Designing a minibinder against a CesT family chaperone

A tyrosine, with its broad aromatic ring and hydroxyl tip, stands on one of the helices of our target, a CesT family type III secretion system chaperone from Variovorax. The starting binder was a helical miniprotein of 69 residues.

Target sequence: MNTTEFEDVCRATADALRVEARLDADGRCSLSIDGVEVLVDHDEEGDAFACYVDLGSAEPFNRAGVCEQLLALNLSEHAQHGGSYAFEPQFSRAIFCANFAEASVLGVDELADLLRYYVDKTEHARRVVVDPSIDSHRTEDSTSCLFAGRLA

Starting binder: MSLTREELREIFDALLERARERGISEPILAIVAPIFERSQSDPGDMEAALELFRRMYRRHERREEARRR

Backbone model:
């Protein structure tokens, strides 16, 4: 899908979500869904949408704890909803990343459904970014079961 | 009335089989099936993934109906 087609998809997707599309100079689309910033980009060569849900900024004193919890979320089944958690160190922001292949076939309404789904599913992670201690003791109880599968 | 994990799994498997038979596009199936498989630790997550799939399935069916006319 070319740049013009991608821009048209972004505007139509924003209309389906009842939000405004903000296209930047690099051809990426920013959406605010229920106050959550989402960035949509297109890999033209791979025909995929790259979607990034902003989870918020980590305070310097919380940064190591936030990164630890994002890694724990990647290990747990919550983070396996078809994407992964990441940390952008230059701006100290936590991000959920998901890619959707065959963007030209996927469709506007399907993209809108997926963006809304991931905004809803990252609510817990956004709380962890604010206070990473809320999950530390629950994660330890889960770890032993996950390592049992490692030797298979 | 909450459904059990087992009931949710049965509903998903039936819907998935039906979607394949009716020719729902592989990109949609490739996205929603892993989402559901990964959600099985929590019935609430399973219900959300199933609702996502149902919405996409119903929309696909309406598009196919309109295209035949």
């Amino acid at each position: 899908m070319n740049t013009t087609e991608f821009e048209d998809v972004c505007r139509a997707t924003a209309d389906a979500l009842r939000v405004e599309a903000r296209l930047d100079a690099d051809g990426r689309c920013s959406l605010s869904i229920d106050g959550v910033e989402v960035l949509v980009d297109h890999d033209e060569e791979g025909d995929a949408f790259a979607c990034y849900v902003d989870l918020g900024s980590a305070e310097p004193f919380n940064r190591a704890g936030v990164c630890e919890q994002l890694l724990a979320l990647n290990l747990s089944e919550h983070a396996q909803h078809g994407g992964s958690y990441a940390f952008e160190p230059q701006f100290s922001r936590a991000i959920f990343c998901a890619n959707f292949a065959e963007a030209s076939v996927l469709g506007v309404d399907e993209l809108a459904d997926l963006l809304r789904y991931y905004v809803d599913k990252t609510e817990h992670a956004r709380r962890v970014v604010v206070d990473p201690s809320i999950d530390s003791h629950r994660t330890e109880d889960s770890t032993s079961c996950l390592f049992a599968g490692r030797l298979a | 009335m909450s459904l059990t994990r087992e009931e949710l799994r049965e509903i998903f498997d039936a819907l998935l089989e039906r979607a394949r038979e009716r020719g729902i596009s592989e990109p949609i199936l490739a996205i929603v099936a892993p989402i559901f498989e990964r959600s099985q630790s929590d019935p609430g997550d399973m219900e959300a993934a199933l609702e996502l799939f149902r919405r996409m399935y119903r929309r696909h069916e309406r598009r196919e109906e309109a295209r035949r006319r």

All structures and outcomes here were computed, and none was confirmed by experiment. A script chose the replacements. Each candidate was made from the best design so far, called the parent sequence, and succeeded it only if predicted to bind better. The starting binder could not be placed on the target with confidence.

1. Versus the parent sequence, the D13->R candidate was predicted to be about an equally good binder. The replacement reversed a charge on the binder's first helix, but the arginine found no lasting partner on the target. The parent sequence stayed.

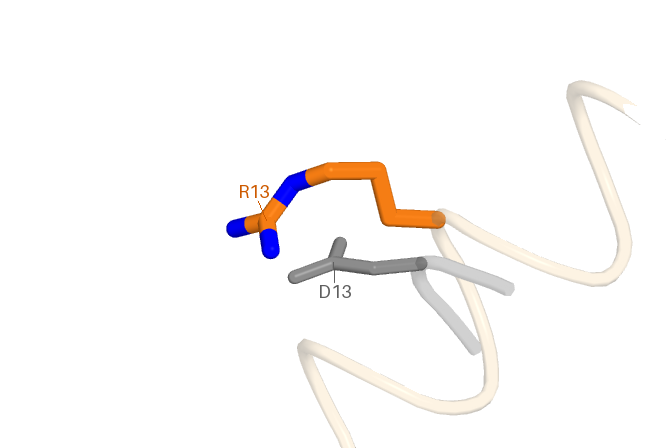
D13->R, with no target residue near enough to draw; close-ups show the old side chain in gray, the new one in orange and target residues in blue. Each close-up shows one of several predicted models, with close polar atoms joined by dashes; the discussion ignores those that don't recur across predictions.

2. D45->Y had a loss as its predicted consequence for complex formation. An aromatic ring took the place of a small acid on the binder's third helix. Neither version settled into a dependable pose, so contacts could not explain the result.

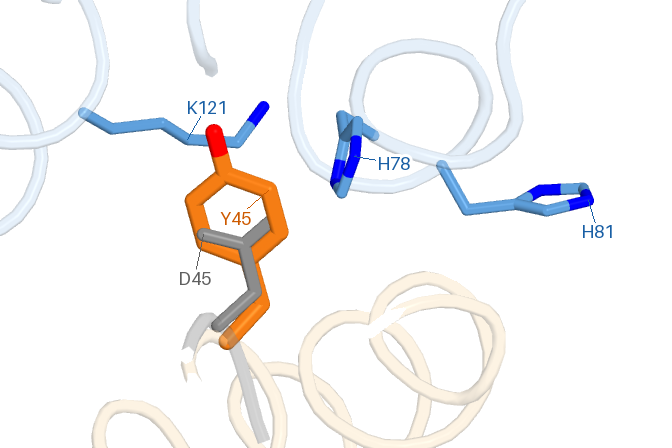
D45->Y, shown with target H78, H81 and K121.

3. R63->L rendered the binder less sticky toward the target in the prediction. It removed a positive charge from the far end of the third helix. With the placement still uncertain, the loss could not be traced to a particular contact.

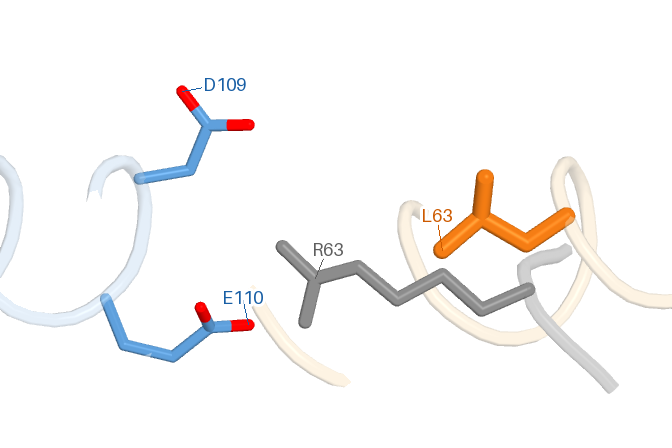
R63->L, shown with target D109 and E110.

4. The candidate carrying I28->Y and A48->W was probably the weaker binder, as modelled. Large aromatic rings went onto the second and third helices, yet no reliable binding mode emerged. Their separate effects remained unknown.

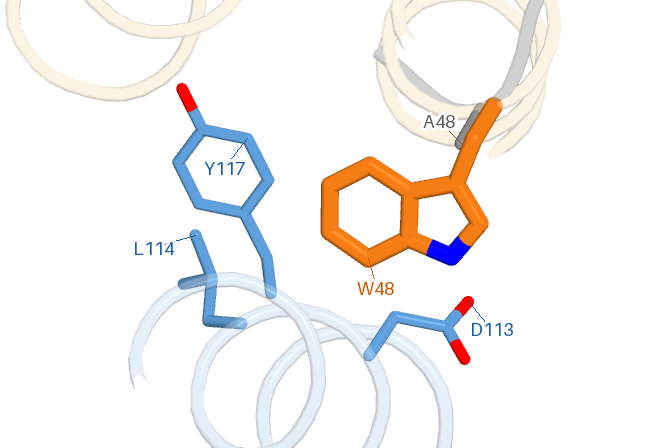
A48->W with target D113, L114 and Y117, the old binder laid onto the new pose.

5. For A48->V, the computed effect on complex formation was a loss. Valine suits a helix less well than alanine does, which may have mattered, but the pose was too uncertain to supply an explanation. The starting binder remained the parent sequence.

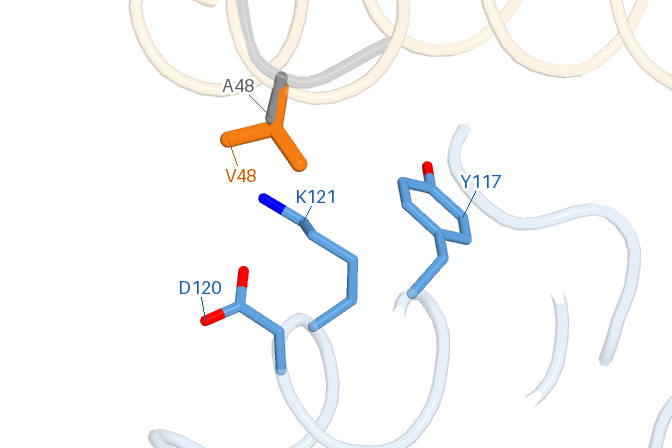
A48->V, shown with target Y117, D120 and K121.

6. I24->M made the binder stickier in the prediction. The methionine lay in the loop between the first two helices and kept no regular contact with the target. Any benefit was presumably indirect, perhaps through the way the loop positioned those helices. This candidate became the parent sequence.

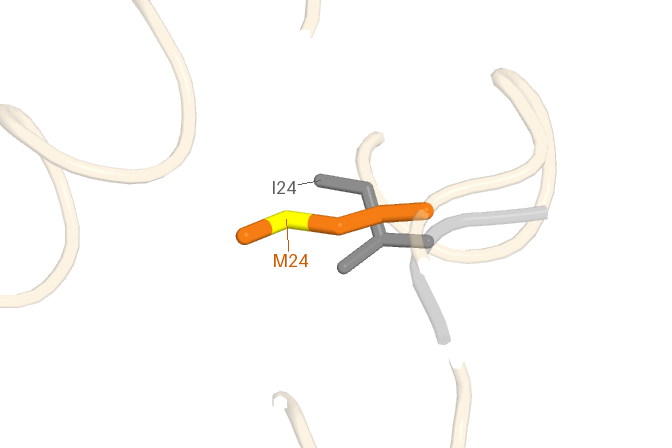
I24->M, with no target residue near enough to draw.

7. Versus the parent sequence, the candidate with R38->A and S41->G was predicted to be by far the stronger binder. On the second helix, R38 had rested against target Q80, whereas the alanine only grazed target E77, H78 and H81. In the following loop, S41 had brushed target Q80, and the glycine made no persistent contact. Trimming side chains may have let the binder seat itself better, though this pair could not show which replacement mattered. Both were carried forward.

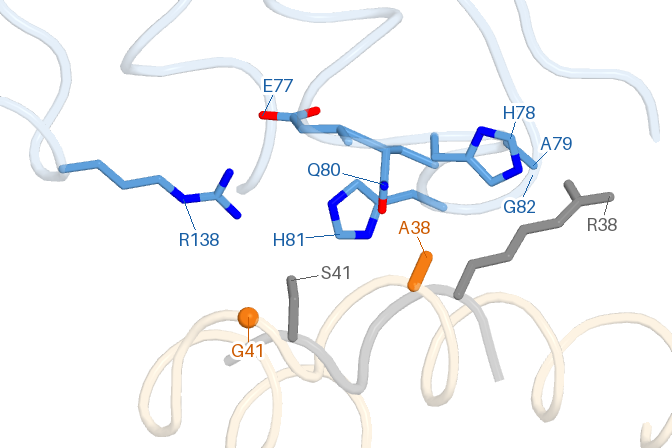
R38->A and S41->G, shown with the target stretch from E77 to G82, and R138.

8. I31->L together with R63->H brought a large predicted loss in complex formation. Leucine at 31, on the second helix, met the same hydrophobic target residues as isoleucine: F100, L106 and L114. R63 had formed salt bridges with target D109 and E110, and the shorter, mostly neutral histidine kept neither. Binder A49 gained contact with target Y117, but the lost charge pairing probably outweighed it. A poorer fit of leucine could not be excluded.

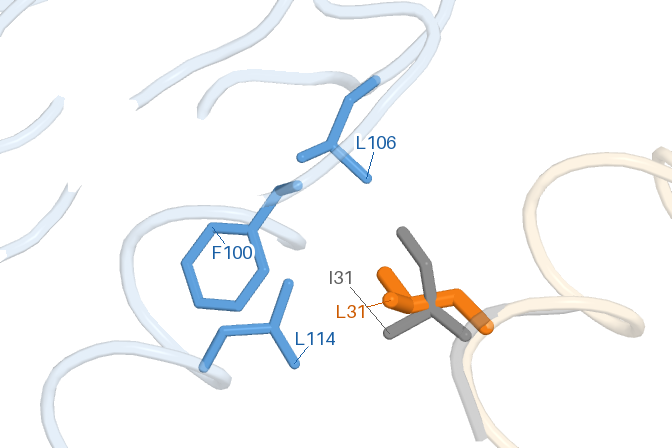
I31->L, shown with target F100, L106 and L114.

9. R59->F and R63->W left the binder far less sticky in the prediction. On the third helix, R59 had paired with target D109, E110 and D113, and R63 with D109 and E110. With both arginines gone, the binder could no longer be placed reliably. Aromatic rings offer no counter-charge to an acidic patch, the likely reason for the loss.

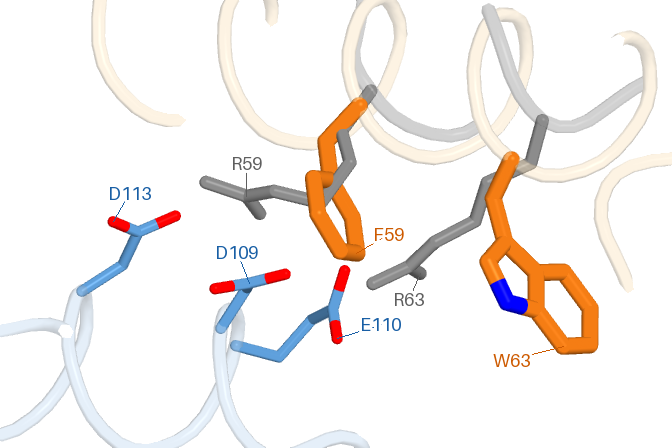
R59->F and R63->W with target D109, E110 and D113, the candidate laid onto the earlier design's pose.

10. Against the parent sequence, the P27->A candidate was predicted to be the stronger binder. Near the start of the second helix, proline had leaned on target E102 and V105, while alanine retained only E102. Contacts alone therefore did not explain the gain; release from proline's rigid ring may have let the helix settle better. The replacement was kept.

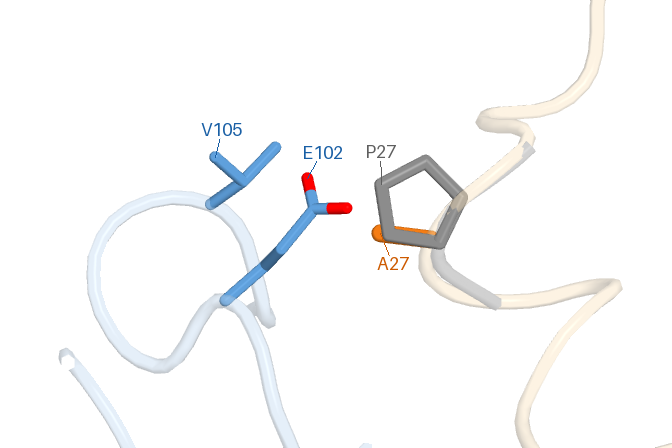
P27->A, shown with target E102 and V105.

11. A30->N with I35->A gave a computed gain in complex formation. Both positions lay on the second helix. Position 30 had no stable target contact before or after, and position 35 touched target Y117 with either side chain. Elsewhere, binder P34 came against target H81 and binder A49 against Y117, while binder A38 lost a contact it had by then with target Q80. The smaller residue at 35 may have allowed this shift, although it was not tested alone. Both replacements entered the parent sequence.

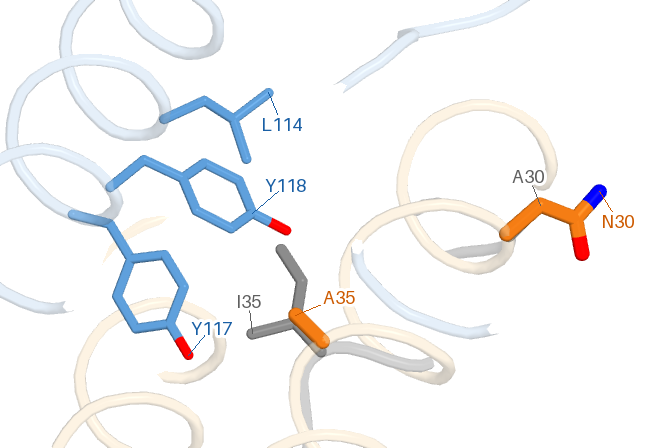
I35->A and A30->N, shown with target L114, Y117 and Y118.

12. E47->A made the binder no more or less sticky, to judge by the prediction. Neither side chain at this third-helix position engaged the target consistently, so the charge appeared dispensable. The parent sequence was retained.

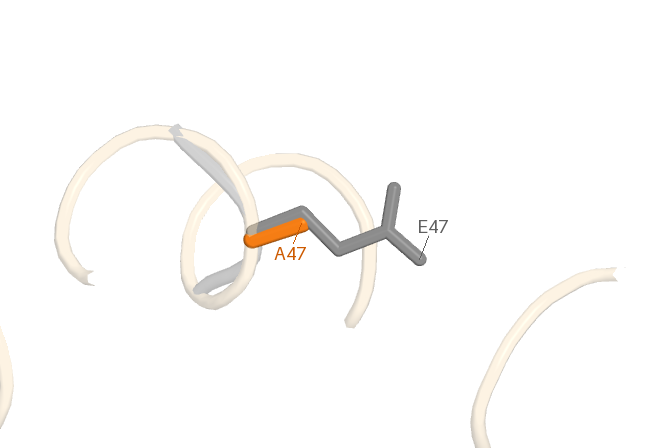
E47->A, with no target residue near enough to draw.

13. Versus the parent sequence, the A38->R candidate was expected to be much the weaker binder. Alanine had only skimmed target E77, H78, H81 and G82. The restored arginine pressed against target Q80 and H81 and hydrogen-bonded to H81, but its bulk probably disturbed the fit of the rest of the helix. New contacts need not improve an interface. This single reversal also suggested that R38->A had contributed substantially to candidate 7.

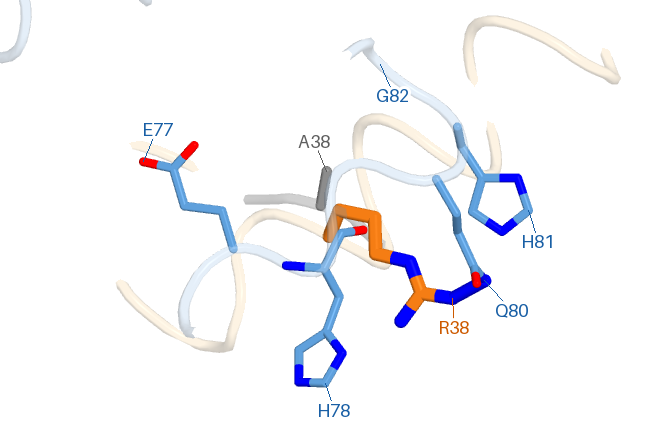
A38->R, shown with target E77, H78, Q80, H81 and G82.

14. R5->K made essentially no difference to predicted complex formation. One positive side chain stood in for another on the first helix, and neither held on to the target. The replacement was not adopted.

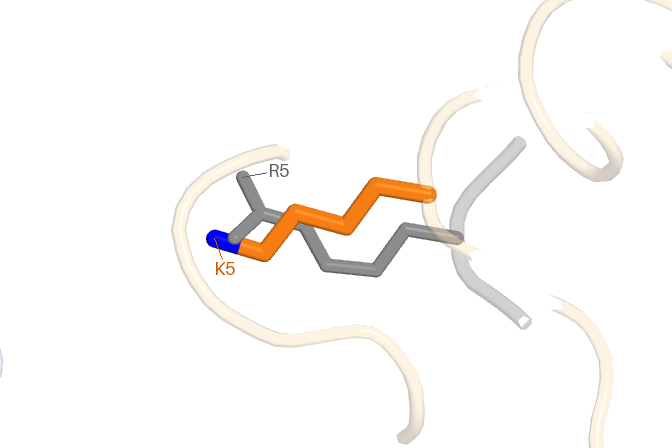
R5->K, with no target residue near enough to draw.

15. A35->I with A38->S left the binder about as sticky as before in the prediction. Isoleucine still lay against target Y117. Serine reached further than alanine, touching target A79 and Q80 and hydrogen-bonding to the backbone of A79, Q80 and H81. Binder D45 gained a salt bridge with target K121, while binder P34 and A49 lost their contacts with H81 and Y117. Those were the contacts that had arrived with candidate 11, which supported a role for the size of residue 35. Gains and losses may have cancelled, and the parent sequence stayed.

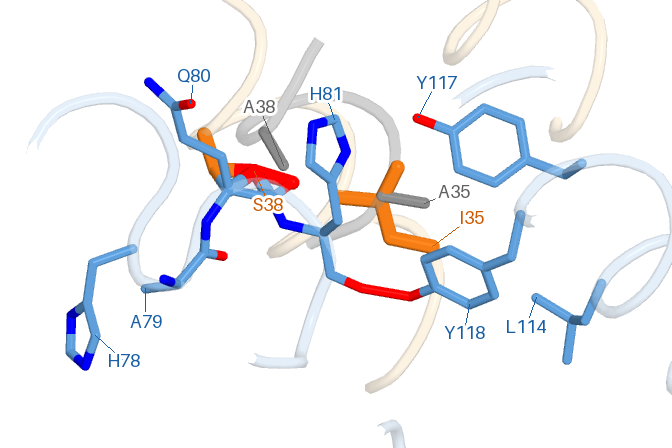
A38->S and A35->I, shown with target H78, A79, Q80, H81, L114, Y117 and Y118.

16. Beside the parent sequence, the R59->Q candidate was predicted to be a far weaker binder. Glutamine is polar but uncharged, and it made only glancing contact with target D109 and E110, where arginine had formed salt bridges to both and to D113. Binder R55 picked up a salt bridge to D113, apparently too little to compensate. This lone replacement pointed to R59 as an anchor on the acidic patch.

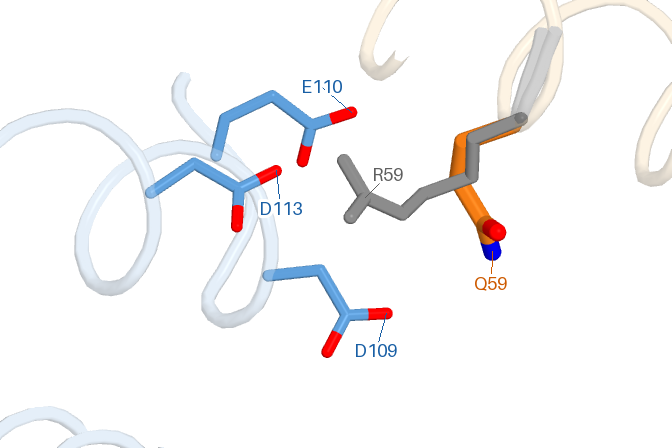
R59->Q, shown with target D109, E110 and D113.

17. A27->E had a large loss as its modelled consequence for complex formation. Like alanine, the glutamate lay against target E102, but it brought two negative charges close together. Binder I28 also lost its contact with target E110. Repulsion plausibly displaced this end of the second helix.

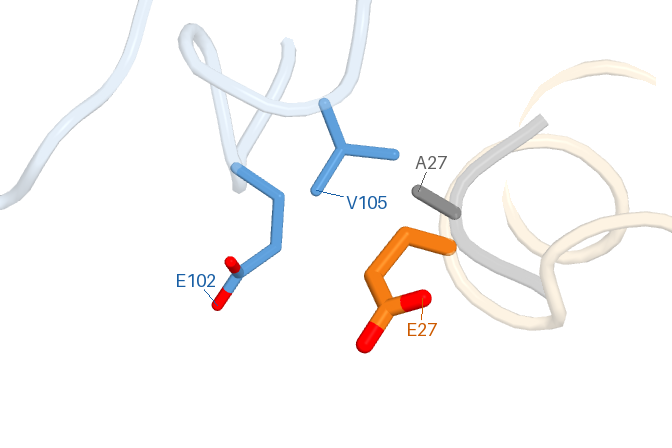
A27->E, shown with target E102 and V105.

18. A35->M and M56->D rendered the binder far less sticky in the prediction. A35 had touched target Y117, and M56, on the third helix, had covered target E110 and L114. Afterwards no trustworthy pose remained. Aspartate would be ill suited between an acid and a leucine, and methionine might have crowded position 35, but the two effects could not be separated.

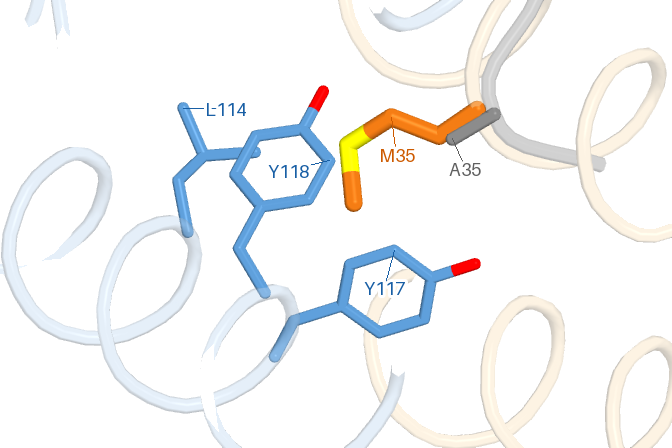
A35->M, shown with target L114, Y117 and Y118.

19. Versus the parent sequence, the A35->R candidate was predicted to be a much weaker binder. Arginine exchanged alanine's contact with target Y117 for a hydrogen bond to target Y118. Meanwhile binder I31 lost touch with target F100, and binder A49 with Y117. Since both alanine and isoleucine had been accommodated here, the long, charged side chain probably wedged the hydrophobic surfaces apart.

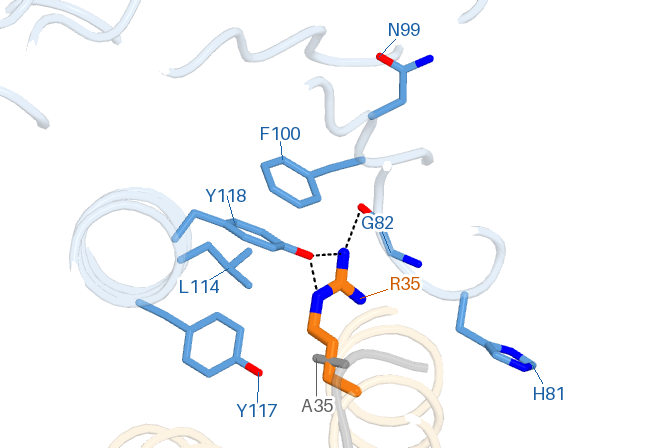
A35->R, shown with target H81, G82, N99, F100, L114, Y117 and Y118.

The best design overall was candidate 11, which carried I24->M, P27->A, A30->N, I35->A, R38->A and S41->G. It was predicted to bind far better than the starting binder, and its interface was modelled with confidence.

Final binder: MSLTREELREIFDALLERARERGMSEAILNIVAPAFEASQGDPGDMEAALELFRRMYRRHERREEARRR

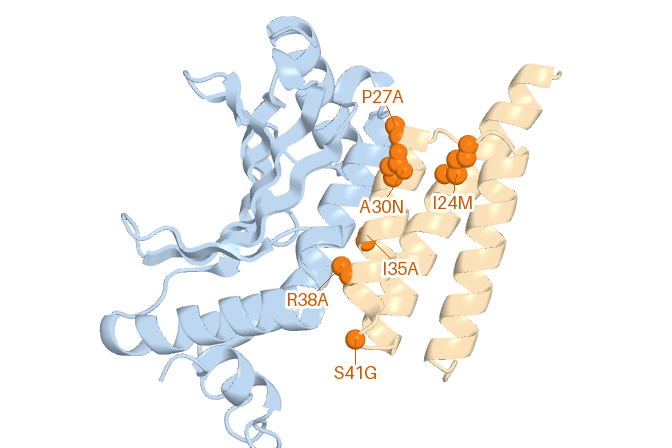
The whole final complex, with the target in pale blue, the binder in pale orange and the side chains that differ from the start as orange spheres.

The predictions favored a binder that presented its second and third helices to the target, combining positive charge with a close hydrophobic fit. The target's acidic D109, E110 and D113 called for arginine at binder position 59, and probably at 63. Beside them, nonpolar side chains carried the interface: binder I31 against target F100, L106 and L114, M56 against E110 and L114, I28 against E110, and L52 and A49 against Y117. Most of these were seen as contacts and never tested singly.

Elsewhere the predictions favored small residues: alanine at binder 27 beside target E102, alanine at 35 against Y117, and alanine at 38 near H81, where binder P34 and E37 also rested. Serine at 38 with isoleucine at 35 was a comparable alternative. The changes to avoid, on these predictions, were removing the charge at 59, placing an acid at 27 or probably at 56, and putting arginine at 35 or 38, even when it offered a new hydrogen bond.